Editing a minibinder against an E3 ubiquitin-protein ligase

The target was an E3 ubiquitin-protein ligase from Percomorphaceae, or possibly one domain of it.

Target sequence: MSFTWQNQSEGASGGRGLDGQSGYNTGAATGGGATAGDPAEDENCPICMDKCTNKKQLKCTHEFCAECLEKSTQVIGPTCPVCKDIFGLIEGDQPDGEMKWTCFPSPLPGFPDCGSITIYYNIQSGVQTKKHSNPGKHYYGLTRTAYLPDNKEGNEVLKLLKKAFDQRLIFTVGTSRTTGKDNQVTWNDIHHKTNMTGGAAGFGYPDDRYLGRVKEELKAKGIV

Starting minibinder: MKKELLKLARKEIKKHAPSLSEQEMFQLLANIIEENADKMSSDESFEVLFAVQKMVVKYYKSQ

Predicted structure:
Amino acid sequence: MSFTWQNQSEGASGGRGLDGQSGYNTGAATGGGATAGDPAEDENCPICMDKCTNKKQLKCTHEFCAECLEKSTQVIGPTCPVCKDIFGLIEGDQPDGEMKWTCFPSPLPGFPDCGSITIYYNIQSGVQTKKHSNPGKHYYGLTRTAYLPDNKEGNEVLKLLKKAFDQRLIFTVGTSRTTGKDNQVTWNDIHHKTNMTGGAAGFGYPDDRYLGRVKEELKAKGIV
Amino acid sequence: MKKELLKLARKEIKKHAPSLSEQEMFQLLANIIEENADKMSSDESFEVLFAVQKMVVKYYKSQ
């Protein structure tokens, strides 16, 4: 199977990423000199399709040229291009800010046996870097709240969101989906409940699958 | 703008908290702060939201 890292769709959303099935074909020699069962080893880099140079093996056991893997990492992050296993820290382009949280005693809809957690995010305004779409241009910060149940699973998600925040993955700089204005701090692709009520359609509670979904989103970023 | 919103928050809590749940009261105040976010820096909005949530928790704890 030929891979081109410029054209591959990663499976972080509805698009399919790399398949784990490789075309293993050792091309056993048909010449009369081979004894039975010649064990050919295939050391071709899945990225460049040539023999690996400066071979690097990931924990998932897939192997690549060191240079090919480095270039792939710059494009798609520290993710195996064959099986999508995450082998390093994924960091985003979220600007500097702060995250705090506190608790309500009263429950959220769907979680009647516990209180609730309010998360506060603050991202200051500043100047875009090379990681952003308009380097050197001003971006406008924001403050946002989000809500979790104050139970075991909710506190688990809180810890994971803190990791994601510290890895700069909660927010990005781009076009506001609400106003269409560019150079705005916006939610990235880890979904939050921004209302306490209104159900799933209202970005709130009840939504009995939300905690599971957000953990899968975080896991897709290597946050466990 | 921070002082004005905190004063309004205390007024709104007195007025509405007897008929609202703690979460409904906070959501009402959070909406007011969001409506005024254009008139504040993100740091000011952050301070106001945090202070308002503490006011709401304190009120409902003391009922």

All structures and changes in binding described here were computed, and none was measured.

Trial 1 made the edit S42N in the binder's third helix. The serine had hydrogen-bonded to target N122 and the backbone of target I123, and rested against target L142. Predicted binding was greatly improved, and S42N became part of the parent sequence. The asparagine kept a hydrogen bond to target N122 and packed against both that residue and target E98. The binder also shifted, bringing its Q27 against target Y147 and into a hydrogen bond with the backbone of target T194, while binder D43 lost its bond to target N122. The longer amide may have suited a better overall seating, so the gain was not necessarily local.

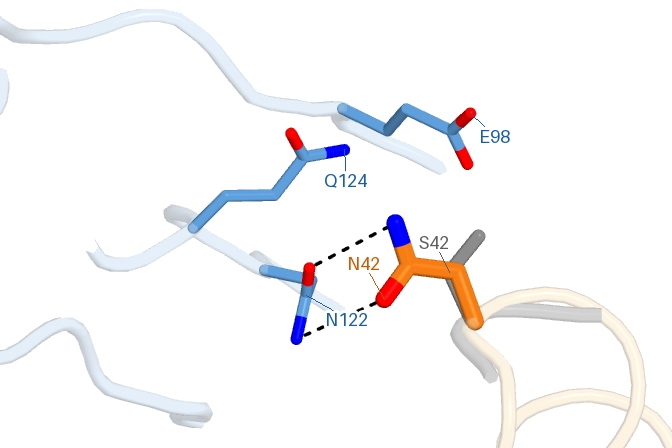
S42N beside target E98, N122 and Q124, with the old binder laid onto the new pose, the old side chain in gray, the new one in orange and target residues in blue. These views use one predicted model apiece and draw its polar contacts as dashes; the discussion ignores those that don't recur across predictions.

Trial 2 introduced E22P in the second helix, where the glutamate had lain against target F104 and S106. The modelled interaction got much weaker. Proline only grazed those residues, and new contacts from binder Q23 to target S106 and binder V56 to target F104 did not make up for it. Its short ring probably lacked the reach of glutamate, and may also have constrained the helix backbone unfavorably.

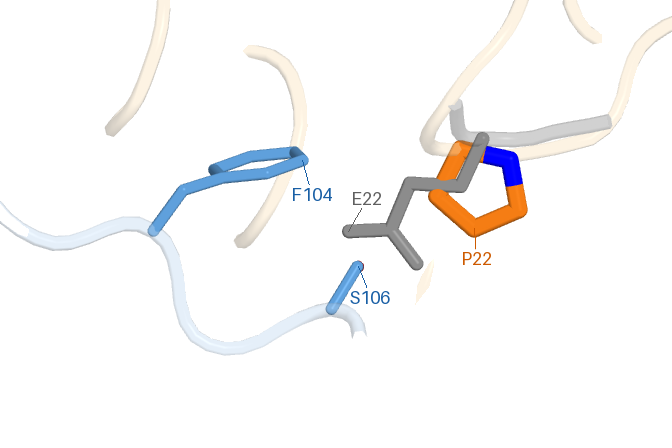
E22P with target F104 and S106.

Trial 3 tested F50I in the third helix. In the parent sequence, the phenylalanine had made only glancing contact with target T102. The variant came out ahead in the prediction, and F50I was carried forward alongside S42N. Isoleucine settled against T102, which suggested that a compact, branched hydrophobic side chain fitted this spot on the target strand better than a large flat ring.

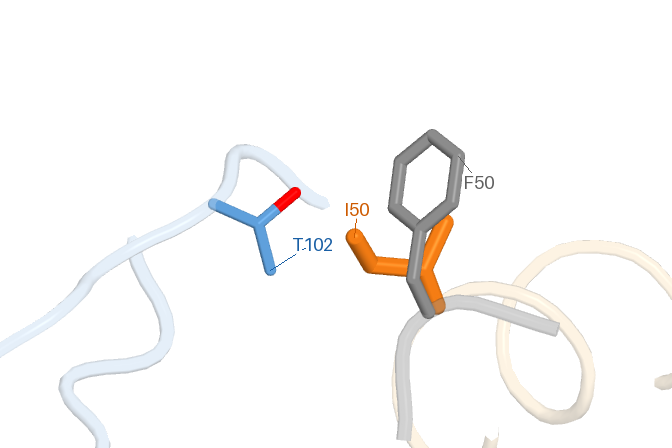
F50I with target T102.

Trial 4 made the edit Q23M in the second helix. The glutamine had formed a hydrogen bond to the backbone of target P107 and touched target M196. Predicted binding was reduced, so the glutamine stayed. Methionine lay along the target loop residues P107, L108 and P109 and still reached target M196, but the hydrogen bond was gone, and binder F26 lost contact with target Y147. The added nonpolar contact apparently did not repay those losses.

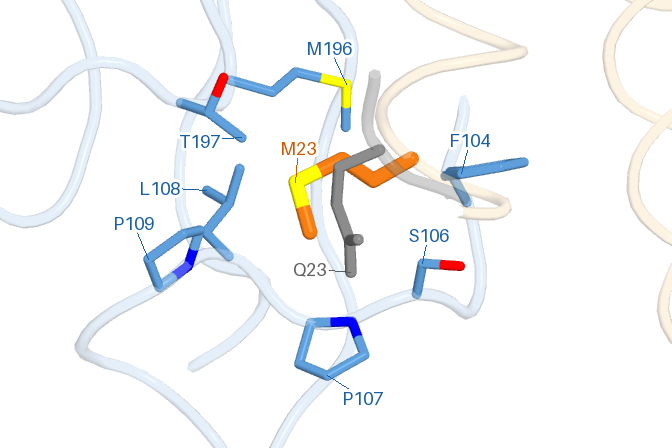
Q23M among target residues including P107, L108, P109 and M196.

In trial 5, the edit was F46A, in the third helix. The phenylalanine had covered a patch of target strands formed by K100, W101, T102 and Y120. Predicted binding was much weaker, and the edit was dropped. Alanine touched only Y120. A methyl group was most likely too small to replace a ring that buried surface against both the tyrosine and the lysine.

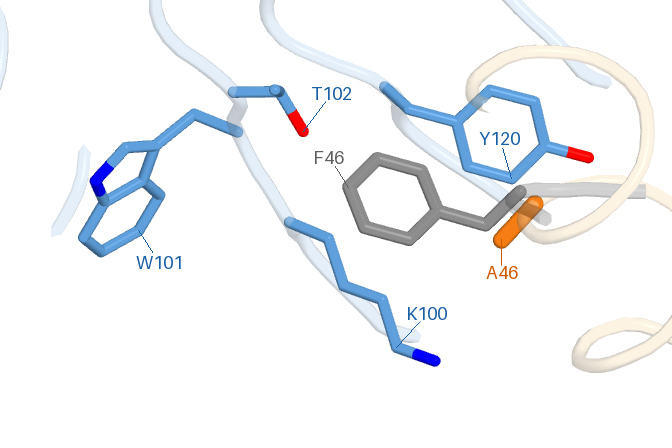
F46A with target K100, W101, T102 and Y120.

Trial 6 tried F46H, exchanging the ring that sat against target K100, W101, T102 and Y120 for an imidazole. This variant came out far behind the parent sequence in the prediction. Histidine retained K100 and Y120 but no longer packed against W101 or T102. Being aromatic did not seem to be enough, perhaps because this ring was smaller, more polar and costlier to remove from water.

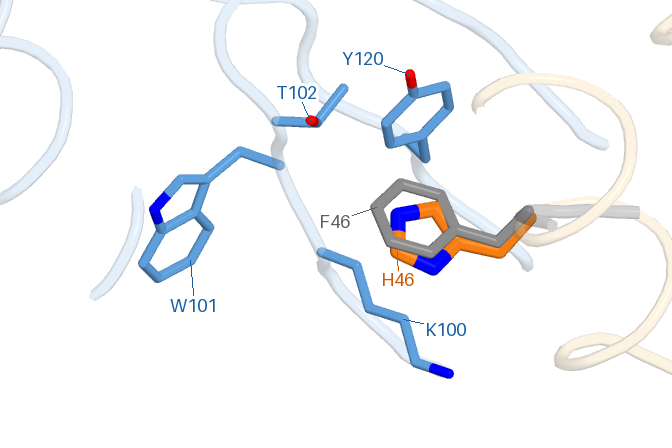
F46H with target K100, W101, T102 and Y120.

Trial 7 placed S45Y in the third helix, where the serine had hydrogen-bonded to target Y120. Predicted binding was sharply reduced, and serine was retained. The new tyrosine leaned on Y120 without that bond. Binder N42 gained a hydrogen bond to target N122, but binder F26 lost target T118 and binder Q27 lost its hold on target Y147. The extra bulk may have disturbed how the neighboring helix met the target.

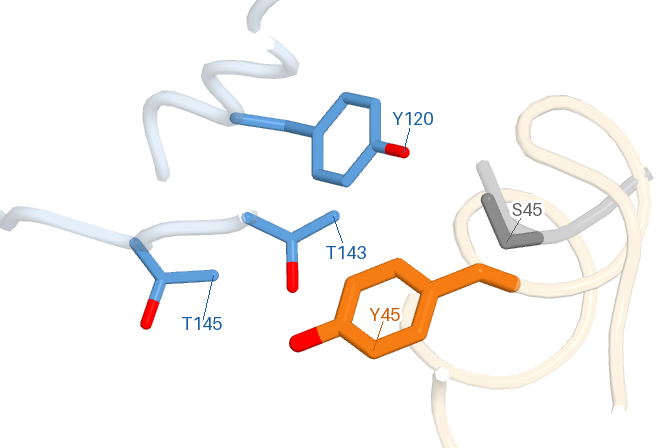
S45Y with target Y120, T143 and T145.

Trial 8 made the edit F46S, putting a small hydroxyl side chain where phenylalanine had contacted target K100, W101, T102 and Y120. The modelled interaction became far weaker. Serine merely brushed target E98, K100 and N122, and the binder moved. Although binder L49, I50 and Q53 found new contacts, binder F26 came away from target F104 and T118. The phenylalanine therefore appeared to help position the whole binder as well as cover its own patch.

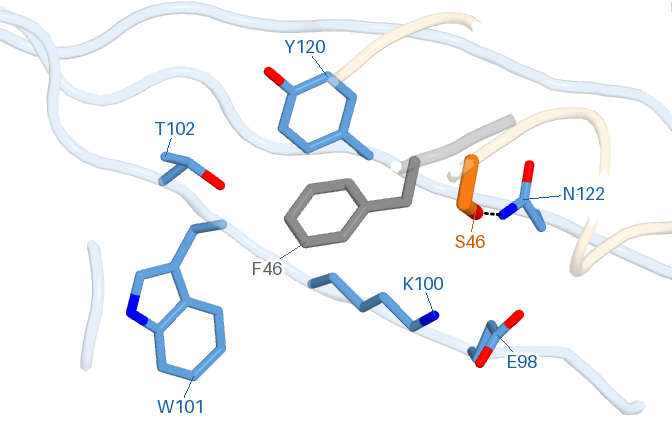
F46S with target E98, K100, W101, T102, Y120 and N122.

Trial 9 tested Q53M in the third helix. The glutamine had rested on target F104 and hydrogen-bonded to target T118. Predicted binding was greatly reduced, and the parent sequence stood. The variant could not be placed reliably on the target, so its contacts offered no explanation. Since methionine is about as long as glutamine but lacks the amide, loss of the bond to T118 was a plausible cause.

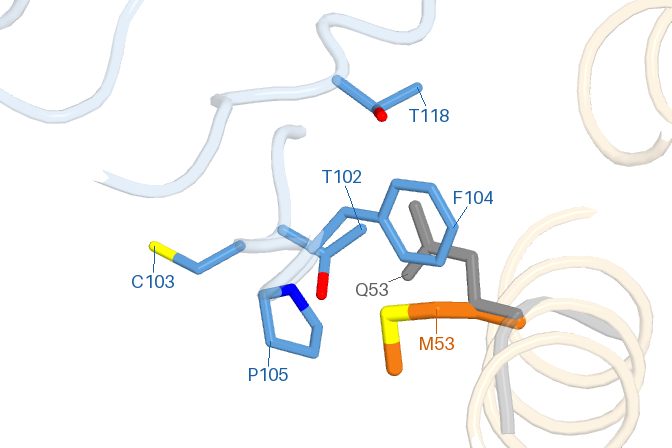
Q53M, with the variant laid onto the earlier design's pose, near target T102, F104, P105 and T118.

Trial 10 reversed a charge near the binder's C-terminus with K61E. The lysine had made no consistent contact with the target. Predicted binding was essentially unchanged, and the edit was not adopted. Glutamate found no lasting partner either, so the position was probably too far from the target for its charge to matter.

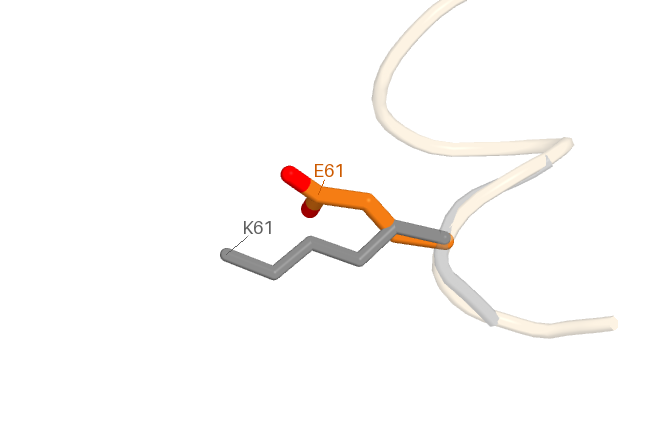
K61E, with no target residue near enough to be drawn.

Trial 11 introduced Q53A, shortening the side chain that had touched target F104 and bonded to target T118. The variant fell far behind in the prediction. No dependable binding arrangement emerged, which left the structural cause uncertain. Taken with Q53M, the result suggested that the glutamine's polar tip mattered, since neither a long nor a short nonpolar residue could stand in for it.

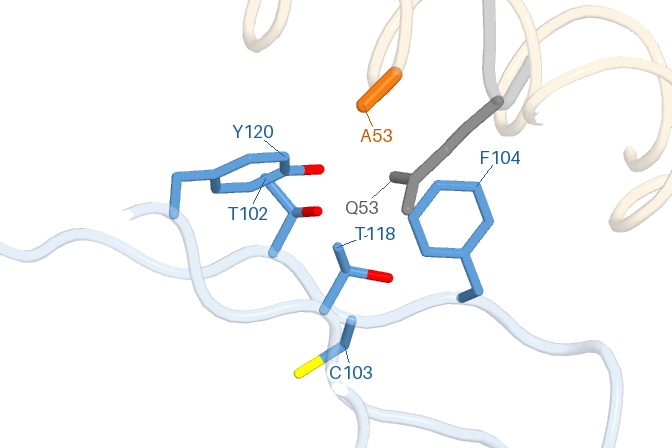
Q53A with target T102, C103, F104, T118 and Y120.

Trial 12 tried F46V, a branched aliphatic replacement for the ring lying on target K100, W101, T102 and Y120. Predicted binding was weaker than for the parent sequence, though the drop was smaller than with alanine, histidine or serine. Valine contacted target Y120 and T143 in a shifted pose. Binder E22, Q27 and E34 picked up contacts, while binder F26 lost target T118 and Y147. Valine's hydrophobic bulk may have replaced part of what the ring supplied, without being enough to preserve the pose.

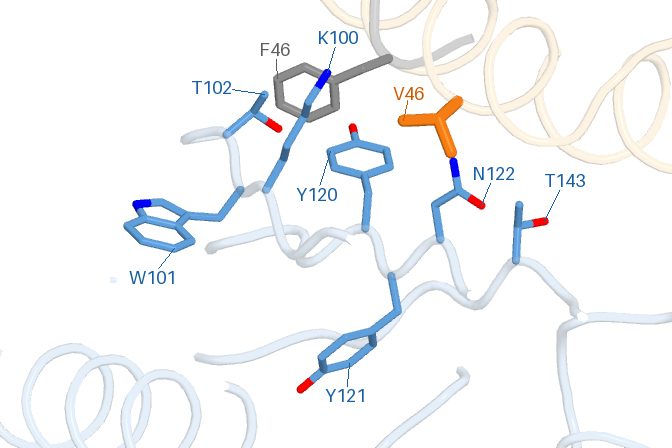
F46V among target residues including K100, T102, Y120 and T143.

Trial 13 made the edit L49F in the third helix, where leucine had packed against target Y120. The modelled interaction got much weaker, and leucine was kept. The phenylalanine spread across target T102, T118, Y120 and T145, yet binder F46 lost target W101 and binder Q27 lost its bond to the backbone of target T194. Binder N42 also switched its hydrogen bond from target E98 to N122. The ring probably crowded the interface, gaining contacts at the expense of better ones elsewhere.

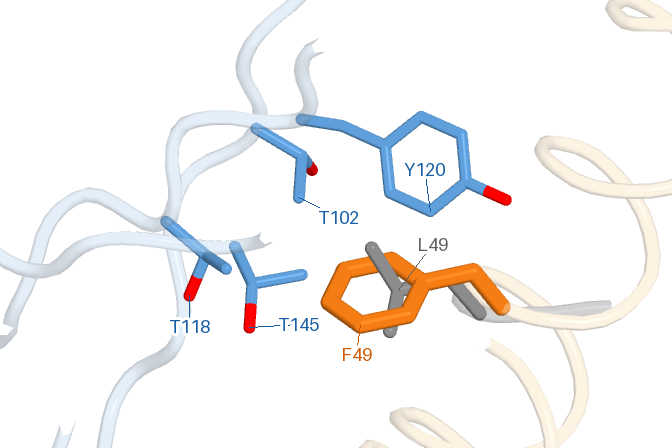
L49F with target T102, T118, Y120 and T145.

In trial 14, the edit was F26D, in the second helix. The phenylalanine had sat among target F104, T118, Y147 and M196. Predicted binding was far weaker, and the edit was discarded. Aspartate reached only F104 and M196, and binder Q27 lost its hydrogen bond to target Y147. A short, charged side chain likely both underfilled this largely hydrophobic site and paid a penalty for shedding water there.

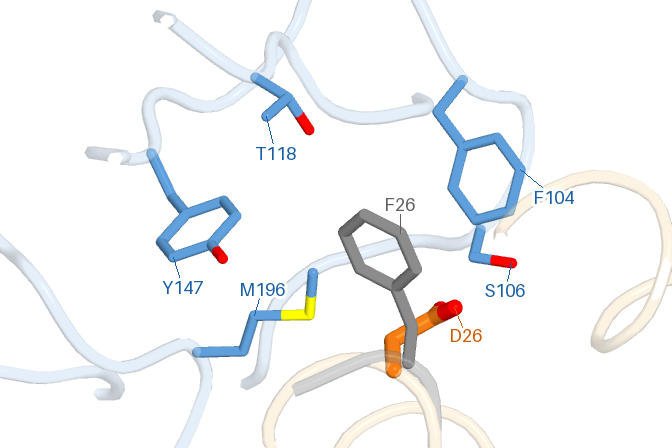
F26D with target F104, S106, T118, Y147 and M196.

Trial 15 tested F46K, putting a long, positively charged side chain where the ring had met target K100, W101, T102 and Y120. It came out far behind in the prediction, leaving the parent sequence as it was. The modelled placement was too uncertain to yield contacts. Repulsion from target K100 may have contributed, but the simplest reading of all the edits at binder position 46 was a need for a large hydrophobic side chain.

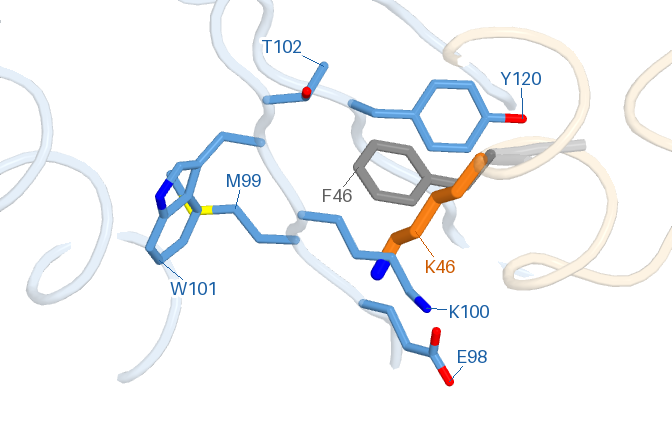
F46K, with the variant laid onto the earlier design's pose, near target E98, K100, W101, T102 and Y120.

The best design overall carried S42N and F50I. Its predicted binding was much stronger than that of the starting minibinder, and its interface was modelled with confidence.

Final sequence: MKKELLKLARKEIKKHAPSLSEQEMFQLLANIIEENADKMSNDESFEVLIAVQKMVVKYYKSQ

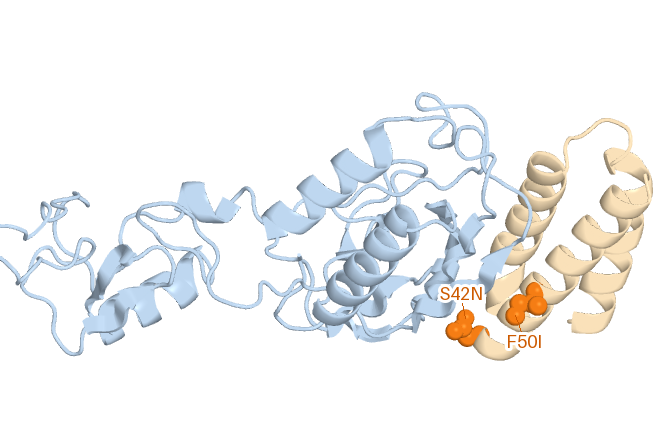
The whole final complex, with the target in pale blue, the binder in pale orange and the side chains changed by S42N and F50I as orange spheres.

For this target, the predictions favored a binder with a large hydrophobic anchor on each contacting helix: F26 among target F104, T118, Y147 and M196, and F46 on target K100, W101, T102 and Y120. Beside these, they preferred aliphatic residues to phenylalanine, with binder L49 on target Y120 and binder I50 on target T102.

They also favored well-placed hydrogen-bonding side chains: binder N42 to target E98, binder S45 to target Y120, binder Q53 to target T118, and binder Q23 to the backbone of target P107. Binder Q27 and E34 added modelled bonds to target Y147 and T145, respectively, although neither was edited. The changes to avoid, by these predictions, were smaller, polar or charged residues at the anchors, proline at binder position 22, aromatic bulk at binder positions 45, 49 and 50, and nonpolar replacements for binder Q23 or Q53, even when the new side chain touched more of the target.